The target is a 4-fold beta flower domain-containing protein from a Chitinophagaceae bacterium. Its site is the largely hydrophobic face of a helix, together with neighbouring strands and loops.

Target sequence: MYPIINQQQKVIAYFYHHMIIDNSLQQVMGIVLGDIVYGYHNKPVGKLLHGNFRNADGKLLGMIADEHLHLQPSTDEMKHYIVQGWQIVMQVKDHTAMWVKEVSQWHQESITEVLMNHFPIGLALAVD

Starting binder, a 126-residue nanobody: DVQLVESGGGLVQAGGSLRLSCAASGFTISDSNTYWGRQAPGKGREWVSGIDGEFGPTAYASSVKGRFTISRDNAKNTLYLQMNNLKPEDTALYYCVKAKTDDPFLPFESDDYNYWGQGTQVTVSS

Predicted complex (target, then binder):
Amino acid sequence: MYPIINQQQKVIAYFYHHMIIDNSLQQVMGIVLGDIVYGYHNKPVGKLLHGNFRNADGKLLGMIADEHLHLQPSTDEMKHYIVQGWQIVMQVKDHTAMWVKEVSQWHQESITEVLMNHFPIGLALAVD
Amino acid sequence: DVQLVESGGGLVQAGGSLRLSCAASGFTISDSNTYWGRQAPGKGREWVSGIDGEFGPTAYASSVKGRFTISRDNAKNTLYLQMNNLKPEDTALYYCVKAKTDDPFLPFESDDYNYWGQGTQVTVSS
């Protein structure tokens, strides 16, 4: 798994297998499809460009850390994550190219905060 | 050539059961992400269930969870959907769907990313 860090270099989430996974390693918060980031409301949240998560204005939401974690999810954890990732991708209706400029400014919300605004409680209960 | 041939649809009363089959050719079903989709009249394509090729988990839309079961028989290269306790809102054309690549996540409704079969009609009367 690869840590995702904020402006203060604090680990806020993990990136693995096209998935954004929360700090507790319990839930998939979002997926990356091509370079476009989706959460549970099937709307684009932004892009992953050159290891950086960005909103539509190109402001930084998070960065994939340079140091690689060699820890991999167990087979059972991957089964759980894949089911959650499918719940996100299966609702995507308008996957089209978008252009996002790369600016140095950080957004006030991080990638996890933006994704949490779209995280439905009922969808989490549909995962067995 | 990838081919997906659905069968087992029909007319059934509410509370009844059906088992759909999808005979697959041109690929090995256990190596691919495969799904059941459906389209009711006047509605878009809806994901119903999926089985992951690499890790093997199954998943279901909330509207069918607990009533429908996806499975596969790798020796027969066949995907199944067992549908129990059928409701009139389950009436739709049911499709077998195969992801075109081994990417874990592809847009479901798109013919650009998935092969779709011809469909088999399921009609649930009240």
């Amino acid at each position: 798994m690869y840590p995702i860090i904020n402006q203060q270099q604090k680990v806020i989430a993990y990136f693995y297998h096209h998935m954004i996974i929360d700090n507790s390693l319990q839930q998939v918060m979002g997926i990356v499809l091509g370079d476009i980031v989706y959460g549970y409301h099937n709307k684009p949240v932004g892009k992953l460009l050159h290891g950086n998560f960005r909103n539509a204005d190109g402001k930084l939401l998070g960065m994939i850390a340079d140091e690689h974690l060699h820890l991999q999810p167990s087979t059972d954890e991957m089964k759980h994550y894949i089911v959650q990732g499918w719940q996100i991708v299966m609702q995507v209706k308008d996957h089209t190219a978008m252009w996002v400029k790369e600016v140095s400014q950080w957004h006030q919300e991080s990638i996890t905060e933006v994704l949490m605004n779209h995280f439905p409680i009922g969808l989490a209960l549909a995962v067995d | 050539d990838v081919q997906l041939v659905e069968s087992g649809g029909g007319l059934v009363q509410a509370g009844g059961s059906l088992r759909l089959s999808c005979a697959a050719s041109g690929f090995t079903i256990s190596d691919s992400n495969t799904y059941w989709g459906r389209q009711a009249p006047g509605k878009g394509r809806e994901w119903v269930s999926g089985i992951d090729g690499e890790f093997g988990p199954t998943a279901y839309a909330s509207s069918v969870k607990g009533r429908f079961t996806i499975s596969r028989d790798n020796a027969k290269n066949t995907l199944y959907l067992q549908m129990n306790n059928l409701k009139p809102e389950d009436t739709a054309l049911y499709y077998c769907v195969k992801a075109k690549t081994d990417d874990p996540f592809l847009p479901f409704e798109s013919d650009d990313y998935n092969y779709w079969g011809q469909g088999t009609q399921v009609t649930v009367s009240s």

Every structure and binding outcome described here is computed, and none is measured. Residues are numbered sequentially along each chain, without an antibody numbering scheme. Each mutant is made from and compared with the current lead, initially the starting nanobody.

The first mutant is G50->R/I51->L, at two CDR2 positions that only graze target W86. Predicted binding is much weaker, and the nanobody has no reliable placement. A long, charged arginine may fit poorly beside the tryptophan, though the two swaps cannot be separated.

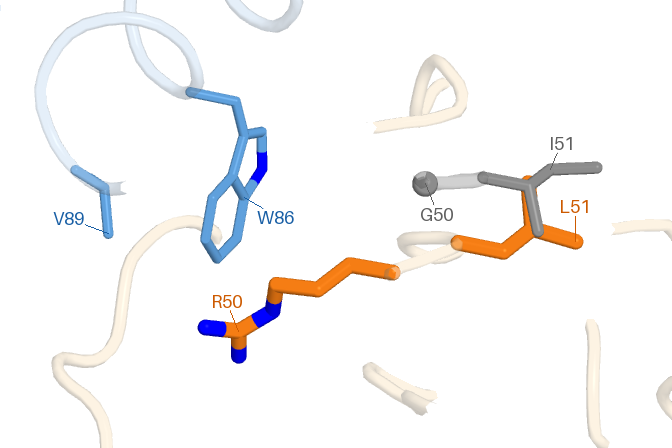
G50->R/I51->L near target W86 and V89, with old side chains gray, new ones orange and target residues blue. Dashes in these pictures mark polar contacts in a single prediction; the text counts only contacts that most of the models share.

F55->N/F105->S replaces two rings: F55 in CDR2 lies on target M78 and I82, and F105 in CDR3 sits among target H18, M19, I31, G85, W86 and V89. Computed binding goes down sharply, leaving no dependable pose. Small polar side chains probably cannot cover these hydrophobic surfaces.

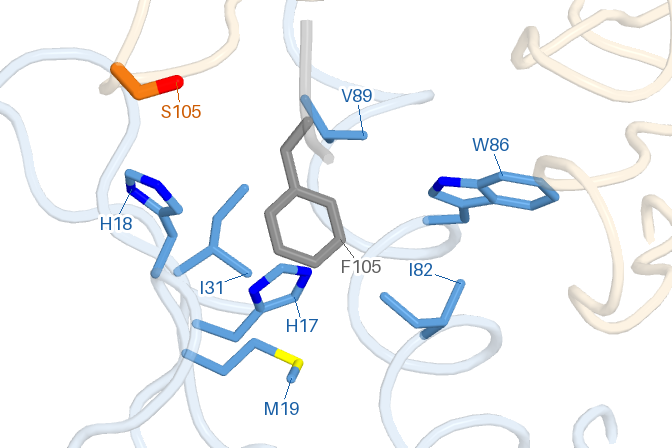
F105->S, overlaid on the lead's pose, near target M19, I31, W86 and V89.

In D52->N/P57->F, both in CDR2, the original aspartate touches target I82 and W86, and the proline touches target K79 and I82. Predicted binding is much stronger, and this becomes the current lead. N52 keeps only W86, while F57 adds target V83, and the binder's Y60 backbone gains a hydrogen bond to target Q87. Removing a charge beside nonpolar residues and covering more of the helix could both help.

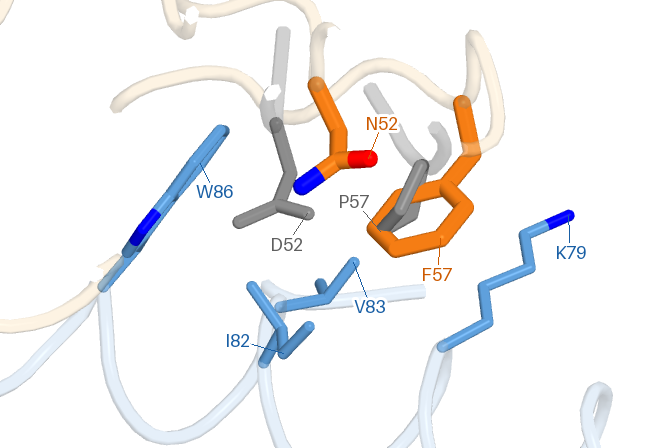
D52->N/P57->F beside target K79, I82, V83 and W86.

Y35->K/F105->G changes the CDR1 tyrosine resting on target W86 and M90, along with the CDR3 ring lodged between helix and strands. Computed binding drops steeply, and no clear complex forms in the model. Glycine presumably leaves the ring's pocket empty, while lysine brings charge to a greasy patch.

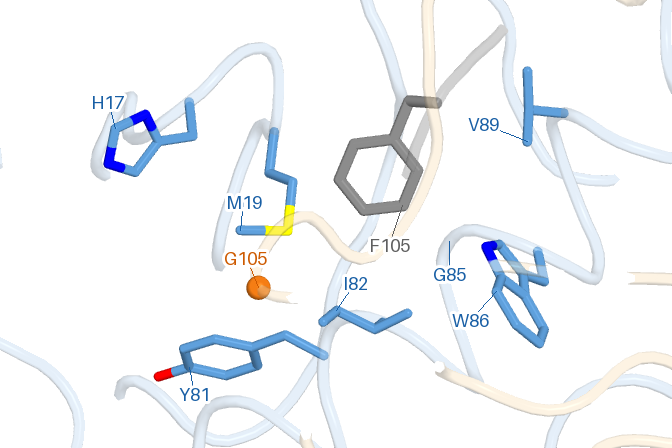
F105->G, overlaid on the lead's pose, near target M19, I82, W86 and V89.

The next mutant is F55->Y/F57->V. In the current lead, F55 touches only target T75, and F57 covers target K79, I82 and V83. Computed binding goes up, so both swaps are carried forward. V57 holds the same partners, while Y55 reaches target M78, K79 and I82 as well as T75. The ring at 55 appears better seated, whether through its hydroxyl or its smaller neighbour.

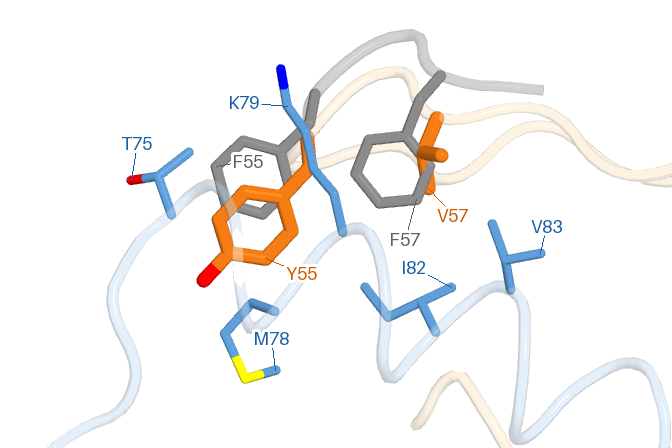
F55->Y/F57->V with target T75, M78, K79, I82 and V83.

V57->F/P107->A restores the ring where valine meets target K79, I82 and V83, and removes a CDR3 proline that leans on target H95. Predicted binding is stronger, making this the current lead. F57 now lies on target I82, V83 and W86, and A107 has no lasting contact. The nanobody shifts, and its framework E46 gains a salt bridge to target K93. Losing the rigid proline may let CDR3 settle differently, but neither swap is tested alone.

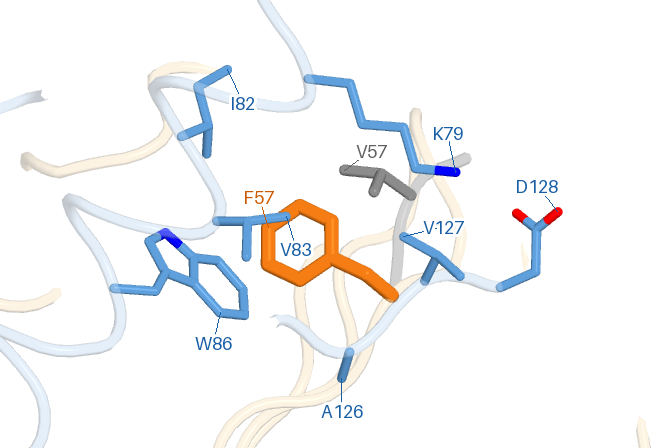
V57->F near target K79, I82, V83 and W86.

G50->I/F57->I puts isoleucine in place of a glycine that skims target W86 and M90 and a ring that covers target I82, V83 and W86. Computed binding goes down. I50 presses on W86 and M90, and I57 adds target K79, but binder N33 and Y35 lose their hold on W86. A side chain at 50 seems to displace existing CDR1 contacts.

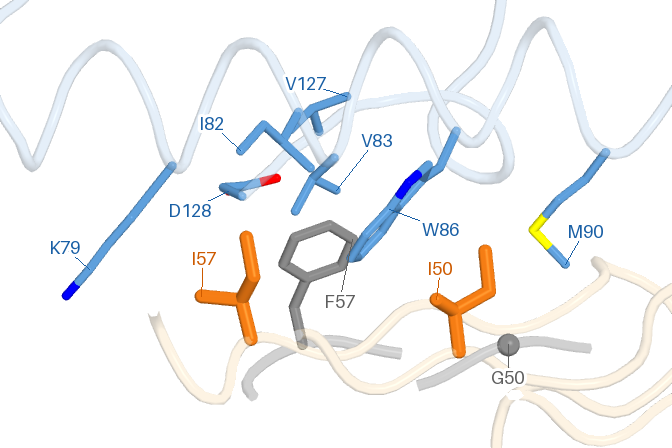
G50->I/F57->I with target I82, V83, W86 and M90.

G50->R/A59->S alters the same glycine and a CDR2 alanine nestled against target W86 and M90. Predicted binding is far weaker, with no trustworthy pose. Both mutants carrying R50 behave this way, which points to its bulk and charge, although serine's polarity may contribute.

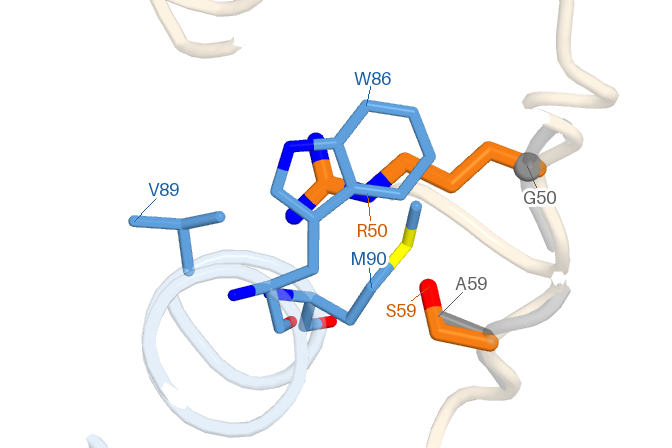
G50->R/A59->S, overlaid on the lead's pose, near target W86, V89 and M90.

In Y55->D/F105->I, the outgoing tyrosine spans target M78, K79 and I82, and the phenylalanine fills the pocket around target M19, I31 and W86. Computed binding falls a long way, and the placement becomes uncertain. Isoleucine is hydrophobic but may lack the flat shape the pocket needs, and aspartate is probably a poor substitute for a ring on the helix.

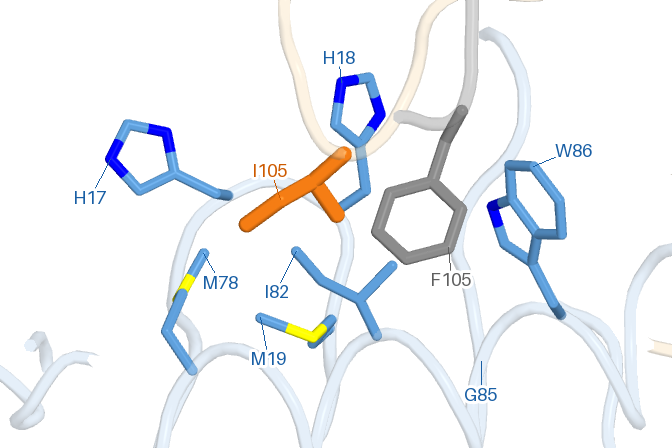
F105->I, overlaid on the lead's pose, near target H18, M19, I82 and W86.

T58->F/F105->H pairs a swap at a CDR2 threonine that has no consistent target contact with another at the pocket phenylalanine. Predicted binding is much weaker, and the model finds no convincing pose. Histidine keeps a ring, but likely one too small and polar for this pocket. An effect of F58 cannot be excluded.

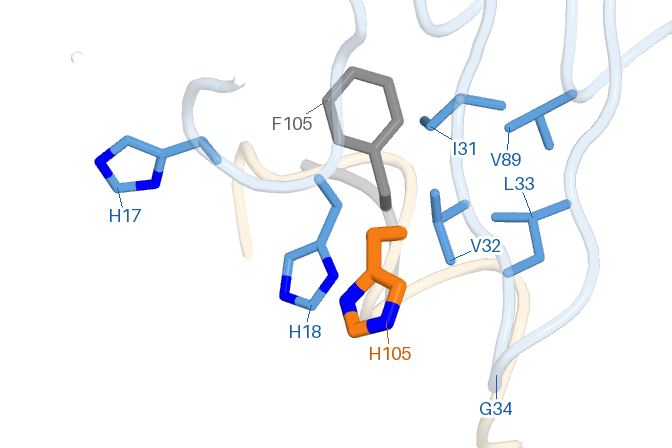
F105->H with target H17, H18, I31, L33 and V89.

Y55->H/F105->D again replaces the tyrosine on target M78, K79 and I82 together with the pocket ring. Computed binding goes down heavily, with no well-defined interface. Burying a carboxylate among nonpolar side chains is the likelier cost, since it must shed water for little in return.

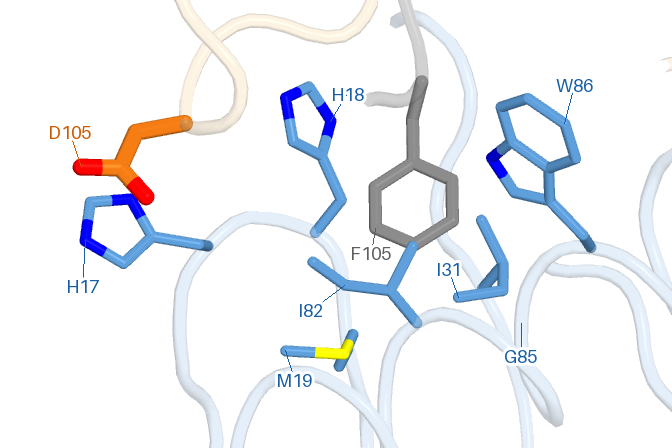
F105->D, overlaid on the lead's pose, near target M19, I31, I82 and W86.

N33->D/F57->V changes a CDR1 asparagine that touches target W86 and the ring on target I82, V83 and W86. Predicted binding is about the same, and the current lead stays. D33 still meets W86, while V57 trades it for target K79. Valine appears adequate at 57, which suggests that the earlier gain from V57->F/P107->A owes something to the alanine.

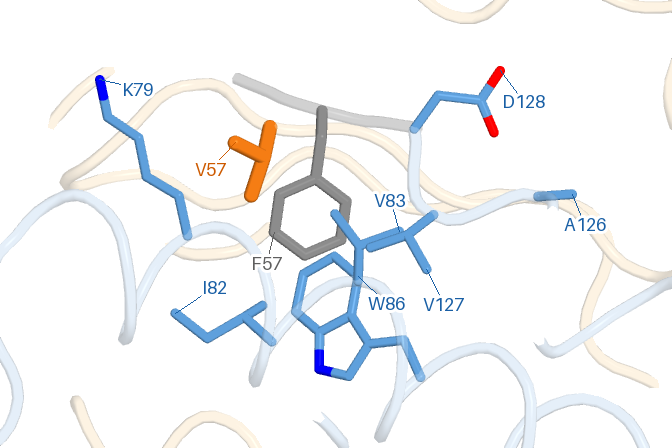
F57->V near target K79, I82, V83 and W86.

Y55->F/F108->L takes the hydroxyl from the tyrosine on target M78, K79 and I82, and shrinks a CDR3 residue that bridges target L33, W86, V89 and M90. Predicted binding is much weaker. F55 exchanges target M78 for T75, L108 no longer reaches target L33, and the salt bridge from binder E46 to target K93 disappears. Both swaps look conservative, so exact reach or the hydroxyl may matter beyond hydrophobicity alone.

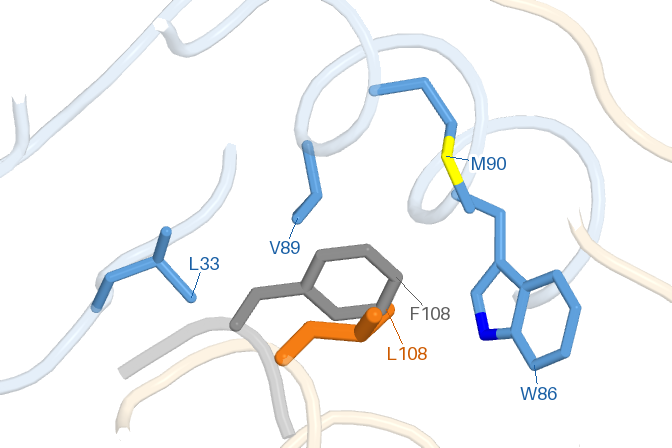
F108->L with target L33, W86, V89 and M90.

With N33->V/Y35->L, two CDR1 residues on target W86 become aliphatic; the tyrosine also touches target M90. Computed binding is essentially unchanged, and the swaps are not kept. V33 stays on W86 and L35 only brushes M90, while the backbone at binder Y55 and G56 gains hydrogen bonds to target K79. These may offset the lost packing.

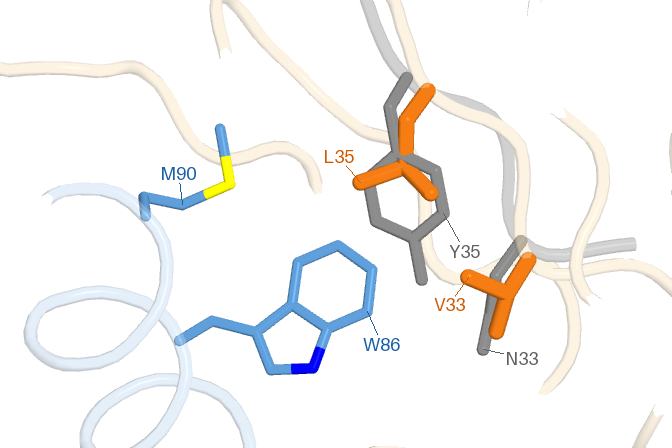
N33->V/Y35->L beside target W86 and M90.

N33->W/G50->Y introduces large rings where asparagine contacts target W86 and glycine lies at the edge of target W86 and M90. Computed binding goes down markedly. Both rings reach target I82, and Y50 also meets W86, but binder Y35 loses M90, binder N52 loses W86, and the salt bridge breaks. The added bulk probably crowds out the existing fit.

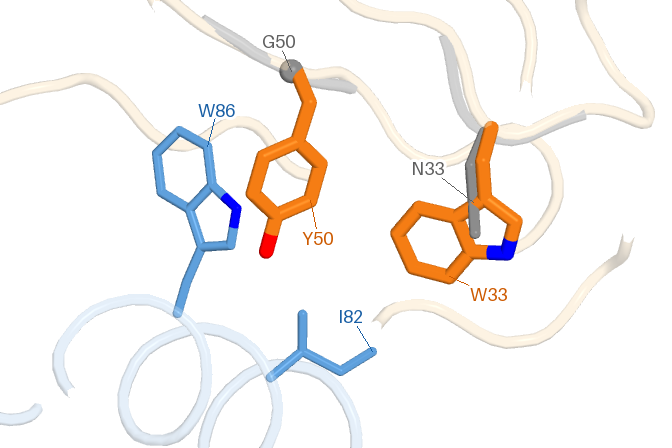
N33->W/G50->Y near target I82 and W86, with the old binder laid onto the new pose.

G50->M/I51->M places flexible methionines at two positions in only glancing contact with target W86. Predicted binding is weaker. M50 settles on target W86 and M90 while M51 stays marginal, and binder Y35 loses both of those partners. As with isoleucine, filling position 50 appears to compete with CDR1.

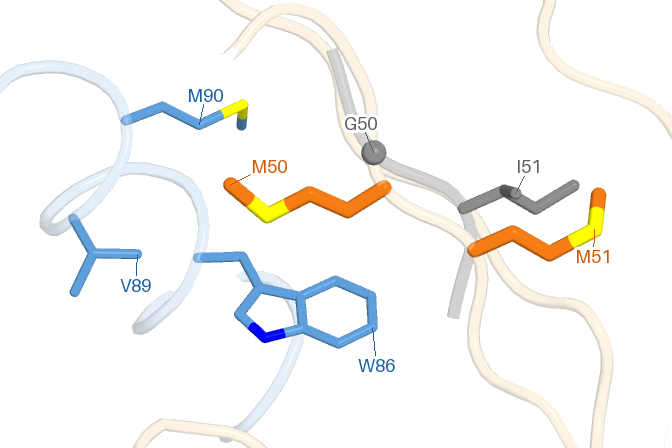
G50->M/I51->M with target W86, V89 and M90.

Y35->I/F57->L exchanges two rings for branched chains, the first on target W86 and M90 and the second on target I82, V83 and W86. The result is a large drop in computed binding. I35 keeps only W86, L57 touches target K79 and I82, and the nanobody moves, losing its salt bridge. Each position tolerates an aliphatic residue in other mutants, so these particular shapes, or losing both rings together, may be responsible.

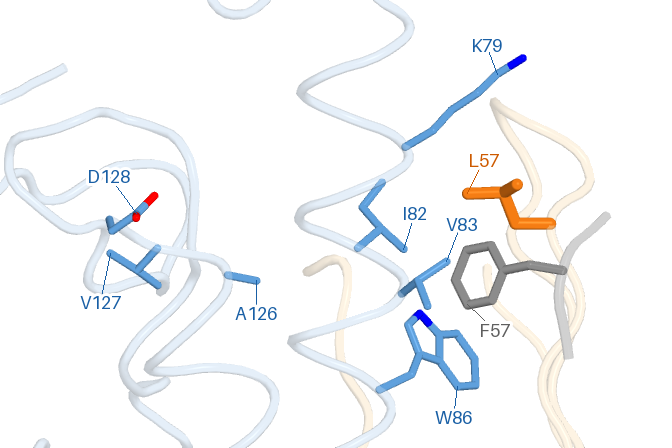
F57->L near target K79, I82, V83 and W86.

A59->P/F108->A changes two residues that share target W86 and M90, with F108 also covering target L33 and V89. Predicted binding is far weaker, and no settled pose emerges. Alanine likely leaves a hydrophobic gap, and proline may distort the backbone at the end of CDR2.

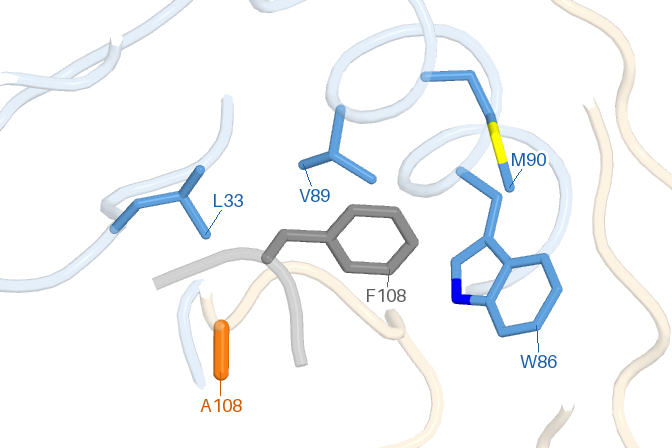
F108->A, overlaid on the lead's pose, near target L33, W86, V89 and M90.

The best design overall is the lead produced by V57->F/P107->A. It differs from the start by D52->N/F55->Y/P57->F/P107->A, has much stronger predicted binding, and forms a confidently modelled interface.

Final sequence: DVQLVESGGGLVQAGGSLRLSCAASGFTISDSNTYWGRQAPGKGREWVSGINGEYGFTAYASSVKGRFTISRDNAKNTLYLQMNNLKPEDTALYYCVKAKTDDPFLAFESDDYNYWGQGTQVTVSS

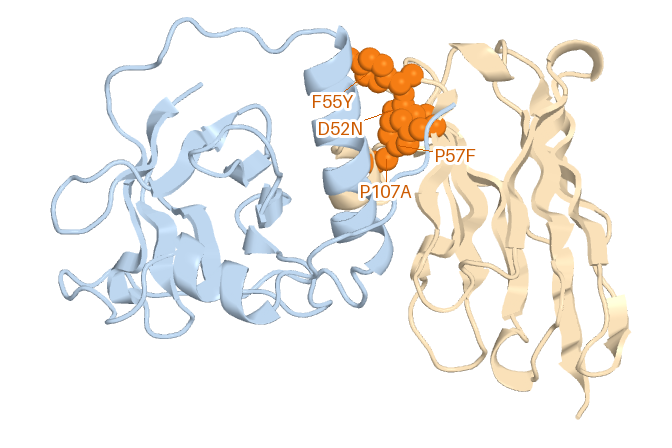
The whole final complex, with the target pale blue, the binder pale orange and side chains that differ from the start as orange spheres.

The predictions favor a binder that surrounds target W86 and covers the nonpolar helix face from M78 to M90. In CDR3, they favor phenylalanine at both 105 and 108, bridging the helix and strands. Every mutant that changes either ring has much weaker predicted binding, although each also carries a second swap. In CDR2, the preferred combination is a neutral asparagine at 52, tyrosine at 55, phenylalanine or valine at 57, and alanine at 59. Alanine at 107 accompanies them without a steady contact of its own, and CDR1 positions 33 and 35 allow some variation.

Polar contacts ring this core in the model: binder E46 with target K93, binder Y60 and S62 with target Q91, binder D103 with target H18, and binder E109 with the backbone of target G34. The predictions argue against small, polar or charged replacements for binder F105, against trimming F108, and against removing the rings at 35 and 57 together. They also favor leaving binder G50 as glycine, since every mutant with a larger residue there lowers computed binding, even when that residue makes new contacts.